The target was a LuxR family transcriptional regulator from Enterobacteriaceae.

Target sequence: MKKLFIISPCAFTRKGFSNLELHEKMSDVEIINVESYEEVVAHIEMKAPPSGPALIIVDMTIRLRTFRTRQLANVWNLRRMMYTNPKLRKIPCVLFGIKEQSRLTLLHWISSDNSIESLIGRIDNIYKKHEEYSSSNGIMQKGLEKRQRMLLELLMKGYSIQKLSVKMHTCPHSLFYSRDCLIAKLGLYDRYDFIALSEELIL

Starting nanobody (VHH), numbered sequentially along the chain: QLQLVESGGGLVQAGGSMRLSCAASGTILLYVLGWHRQAPGKQRELVAKIAVSLTITDDSVKGRFTISRDNTKNTVYLQMNSLKVEDTAVYYCAAKAFSQRERWYWGQGTQVTVSS

All structures and changes in binding described here were computed, not measured.

## Trial 1: L29->T/L30->N

Against the target, the L29->T/L30->N form was predicted to perform worse than the start, which remained the working design. In CDR1, L30 had rested on target I202, while L29 had no consistent partner. The variant could not be placed reliably, but a polar asparagine would plausibly be a poor replacement for leucine against an isoleucine.

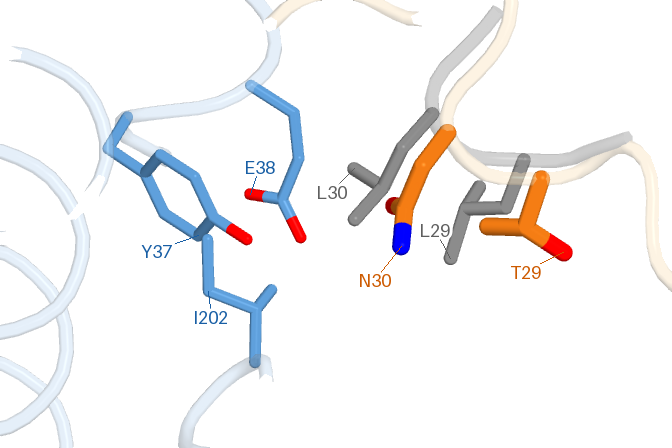
L29->T/L30->N overlaid on the earlier pose near target Y37, E38 and I202, with old side chains gray, new ones orange and target residues blue. The close-ups each come from a single predicted structure, whose polar contacts are dashed; the text counts only contacts that most of the models share.

## Trial 2: F98->N/S99->D

With F98->N/S99->D introduced, predicted binding weakened greatly. In CDR3, F98 had lain against target V41, A42 and M81, its backbone hydrogen-bonded to target N85, while S99 only grazed the surface. No dependable pose emerged. Taking the ring off that nonpolar patch seemed the likelier cause, although the new charge at 99 may have contributed.

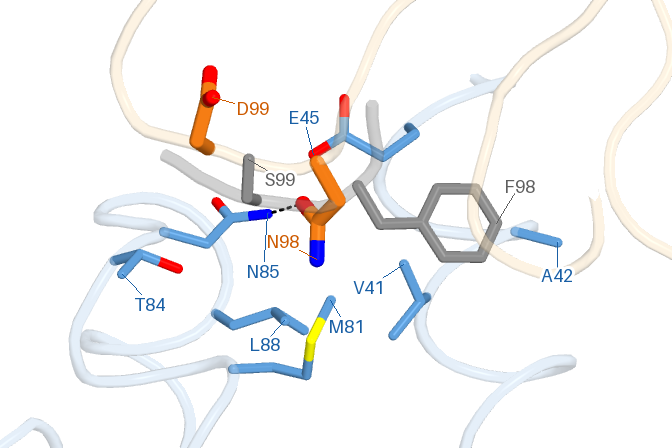
F98->N/S99->D beside target V41, A42, M81, T84 and N85.

## Trial 3: L54->N/F98->W

As a result of L54->N/F98->W, much of the computed affinity was lost. L54, in CDR2, had covered target H43, M46 and K47 at the end of a helix. Asparagine would offer less nonpolar surface there, and tryptophan might be too large for the site F98 had occupied. With two edits and an uncertain pose, these explanations could not be separated.

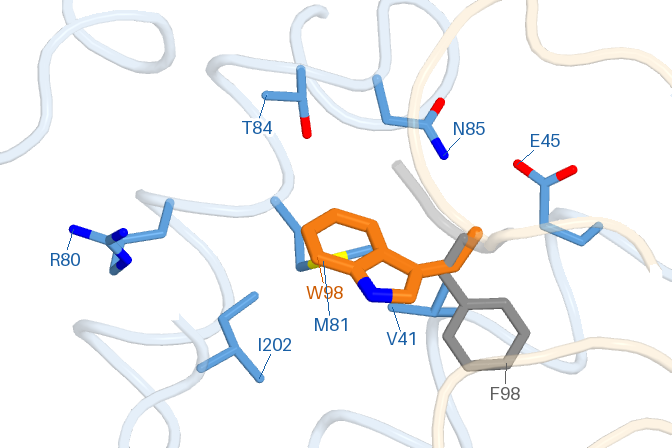
F98->W overlaid on the earlier pose, with target V41, M81 and N85.

## Trial 4: L30->N/E102->D

For the L30->N/E102->D variant, binding was expected to fall far below that of the working design. Binder E102 had made no lasting contact, so suspicion fell again on removing the leucine next to target I202. The variant had no convincing placement, and the contacts did not explain why the drop exceeded that in trial 1.

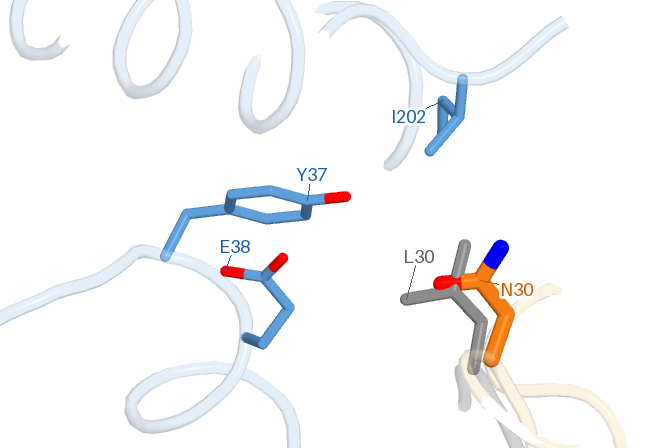
L30->N overlaid on the earlier pose, near target Y37, E38 and I202.

## Trial 5: Q100->N/R101->N

Owing to Q100->N/R101->N, the modelled complex strengthened, and this became the working design. Q100 had leaned on target P86 and shared a backbone-to-backbone hydrogen bond with target T84, and N100 kept neither contact. R101 had brushed target T84, whereas N101 lightly touched target E45, N85 and K87.

The gains appeared elsewhere in CDR3: binder K96 formed a salt bridge with target E45, and binder S99 made a backbone hydrogen bond to target T84. The shorter side chains may have let the loop settle differently.

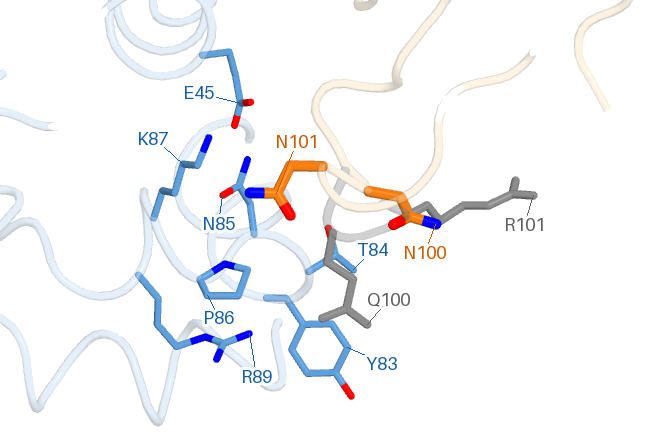
Q100->N/R101->N with target E45, T84, N85, P86 and K87.

## Trial 6: L30->I/S99->V

The L30->I/S99->V form performed worse than the working design in the prediction. I30 still met target I202. V99 lay against target M81 and T84 but lacked the serine's backbone hydrogen bond, while binder N101 gained hydrogen bonds to target E45 and N85. Those additions brought no net benefit, perhaps because a beta-branched residue suited one of the loops less well.

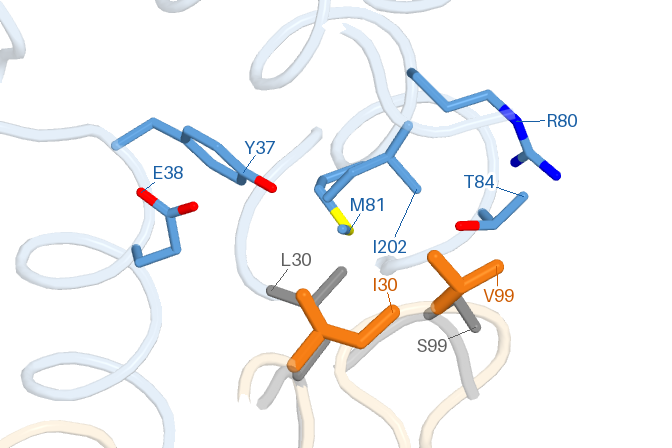
L30->I/S99->V near target M81, T84 and I202.

## Trial 7: F98->I/N101->I

When F98->I/N101->I went into the binder, modelled binding weakened sharply. The pose became uncertain, leaving only the old contacts to reason from. N101 had been peripheral, whereas F98 had spanned target V41, A42 and M81. Isoleucine is also hydrophobic, so the ring's flat shape and reach may have mattered.

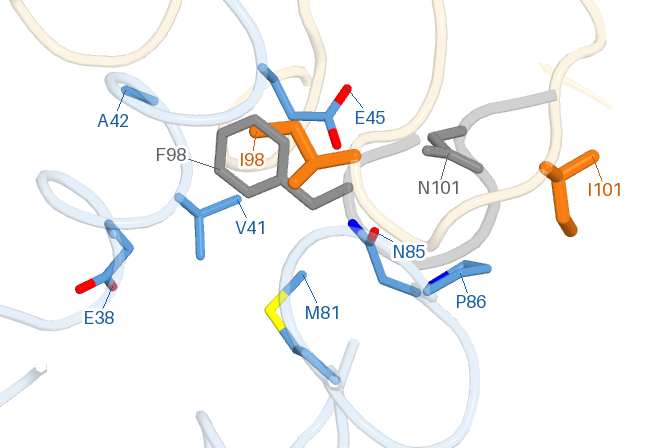
F98->I/N101->I with target V41, A42, E45, M81 and N85.

## Trial 8: L30->G/K96->R

L30->G/K96->R resulted in a large loss of predicted affinity, with no trustworthy pose. Glycine removed the side chain that had met target I202. K96 had paired with target E45 while sitting close to the positive target K87. Arginine preserved the charge, but its broader head may have fitted poorly between them.

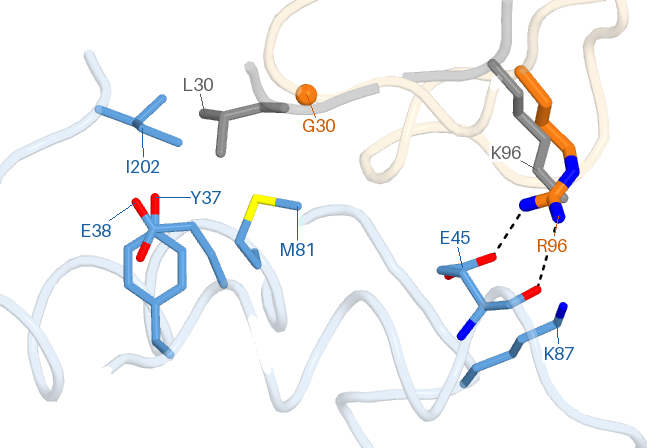
L30->G/K96->R with target E45, K87 and I202.

## Trial 9: L29->S/L30->G

Once L29->S/L30->G was made, binding was expected to decrease relative to the working design. This variant could be placed: G30 had lost hold of target I202, and S29 only skimmed target E38. That supported a useful role for the leucine at 30, while the milder decline suggested that arginine had added to the damage in trial 8.

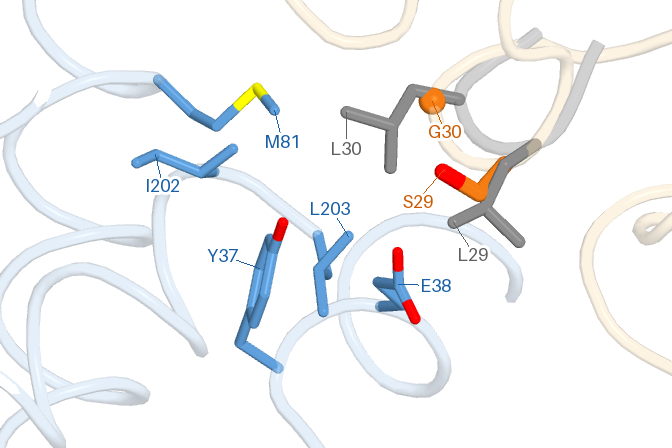
L29->S/L30->G near target Y37, E38 and I202.

## Trial 10: F98->I/N101->W

Owing to F98->I/N101->W, the computed complex became much weaker and had no well-defined arrangement. As in trial 7, the phenyl ring over target V41, A42 and M81 was gone. A similar result with a different residue at 101 pointed toward the shared isoleucine, though both replacements for N101 could have been harmful themselves.

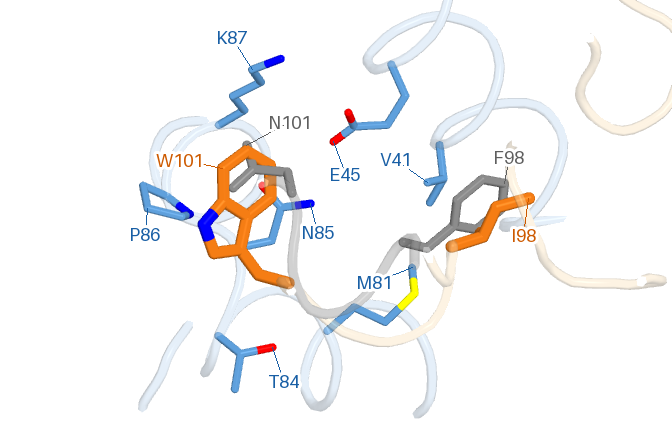
F98->I/N101->W beside target V41, M81, N85 and K87.

## Trial 11: A51->W/N101->L

Against the target, the A51->W/N101->L form was predicted to do far worse than the working design. In CDR2, the methyl group of A51 had sat against target A42 and M46, probably leaving little room for an indole. No reliable pose was available to confirm crowding, and leucine in place of the lightly engaged N101 may have shared the blame.

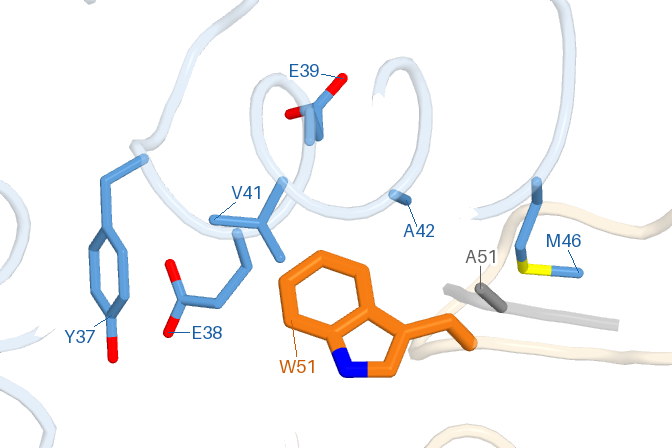
A51->W with target E38, A42 and M46.

## Trial 12: I50->M/N101->P

Introducing I50->M/N101->P improved predicted binding, and both edits were carried into the working design. Binder residue 50 made only glancing contact with target M46, before and after. The clearer change was at 101, where proline settled against target N85 in place of the asparagine's faint contacts. Proline restricts the backbone and may have steadied CDR3, although a contribution from methionine could not be excluded.

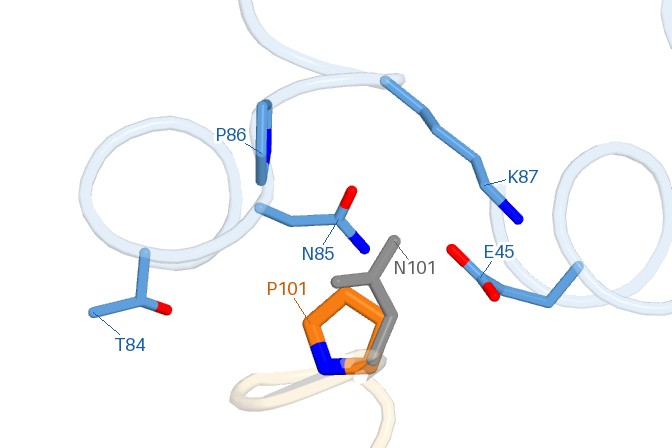
N101->P beside target E45, N85 and K87.

## Trial 13: L54->H/F98->H

As a result of L54->H/F98->H, modelled affinity dropped steeply. In the working design, L54 lay across target A42, H43, M46 and K47, and F98 covered target V41, A42 and M81. The variant could not be positioned with confidence. Histidine is aromatic but considerably more polar, which probably suited one or both sites poorly.

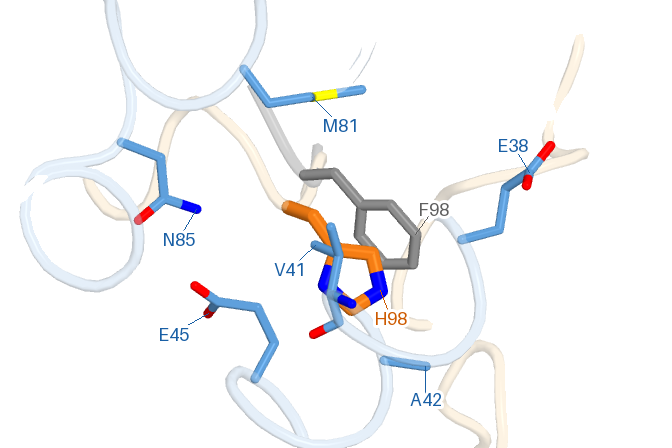
F98->H overlaid on the earlier pose, with target V41, A42, M81 and N85.

## Trial 14: L30->Y/V32->I

With the L30->Y/V32->I variant, binding was expected to decrease greatly from that of the working design. Y30 kept the contact with target I202 and also reached target E38. I32 pressed on target E45, where valine had only brushed E45 and M46. In CDR3, S99 gained contact with target M81, but F98 came away from target A42. Extra bulk in CDR1 may therefore have shifted the binder out of its better fit.

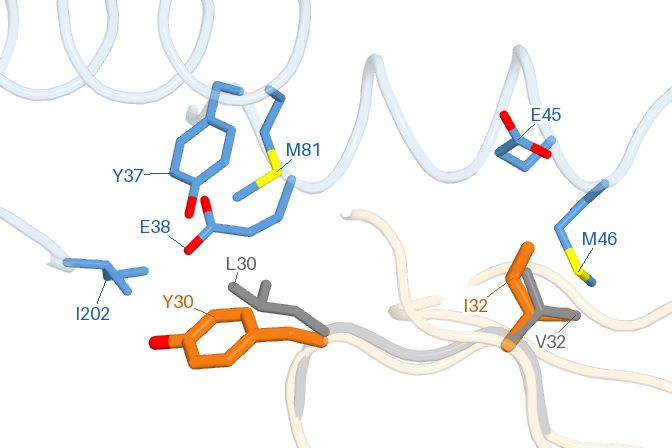
L30->Y/V32->I with target E38, E45, M46 and I202.

## Trial 15: F98->L/P101->Q

Owing to F98->L/P101->Q, the predicted complex weakened severely. L98 retained the backbone hydrogen bond to target N85 and the contact with target V41, but exchanged target A42 and M81 for the charged E45. Q101 stayed against target N85, touched target K87 and hydrogen-bonded to target E45 and K87. These polar contacts apparently could not make up for losing the phenyl ring, the proline or both.

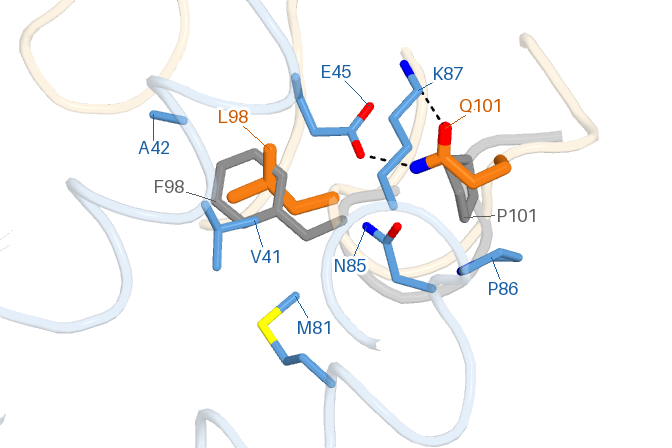
F98->L/P101->Q with target V41, A42, E45, M81, N85 and K87.

## Trial 16: V52->R/P101->L

The V52->R/P101->L form was computed to perform far worse than the working design. R52 lay on target E38 and A42 as valine had, without forming a salt bridge. L101 kept target N85, added a backbone hydrogen bond to it and reached target V41 and E45.

Elsewhere, binder V32 and F98 gained contacts with target E45 and E38 respectively, while binder L54 and K96 were no longer close to target K87. This suggested a shifted interface, but did not explain so large a loss.

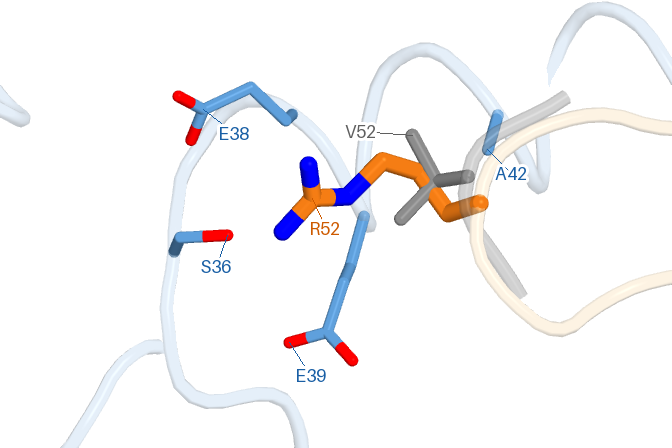
V52->R near target S36, E38, E39 and A42.

## The final design and what the target favored

The best design overall came from trial 12 and differed from the start by I50->M/Q100->N/R101->P. It was predicted to bind far better than the start, with moderate confidence in the modelled interface.

Final sequence: QLQLVESGGGLVQAGGSMRLSCAASGTILLYVLGWHRQAPGKQRELVAKMAVSLTITDDSVKGRFTISRDNTKNTVYLQMNSLKVEDTAVYYCAAKAFSNPERWYWGQGTQVTVSS

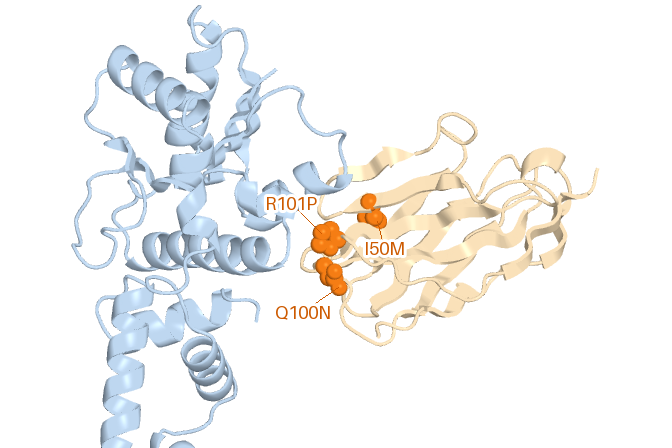
The final complex, with the target pale blue, the binder pale orange and the I50->M/Q100->N/R101->P side chains as orange spheres.

The predictions favored closely fitting nonpolar side chains on the target's helical face. Binder F98 covered target V41, A42 and M81, and binder L30 met target I202. In CDR2, K49, A51, L54 and I56 gathered around target M46, with V52 on target E38 and A42. Alongside this packing, the preferred CDR3 had K96 paired with target E45, backbone hydrogen bonds from 98 and 99 to target N85 and T84, asparagine at 100 and proline at 101.

Because every trial paired two edits, the preference at any single position remained an inference. On that footing, the predictions favored keeping phenylalanine at 98 and leucine at 30, and avoiding polar residues at 54, bulk at 51 and arginine at 52 or 96. They also argued against adding contacts at the expense of the existing fit.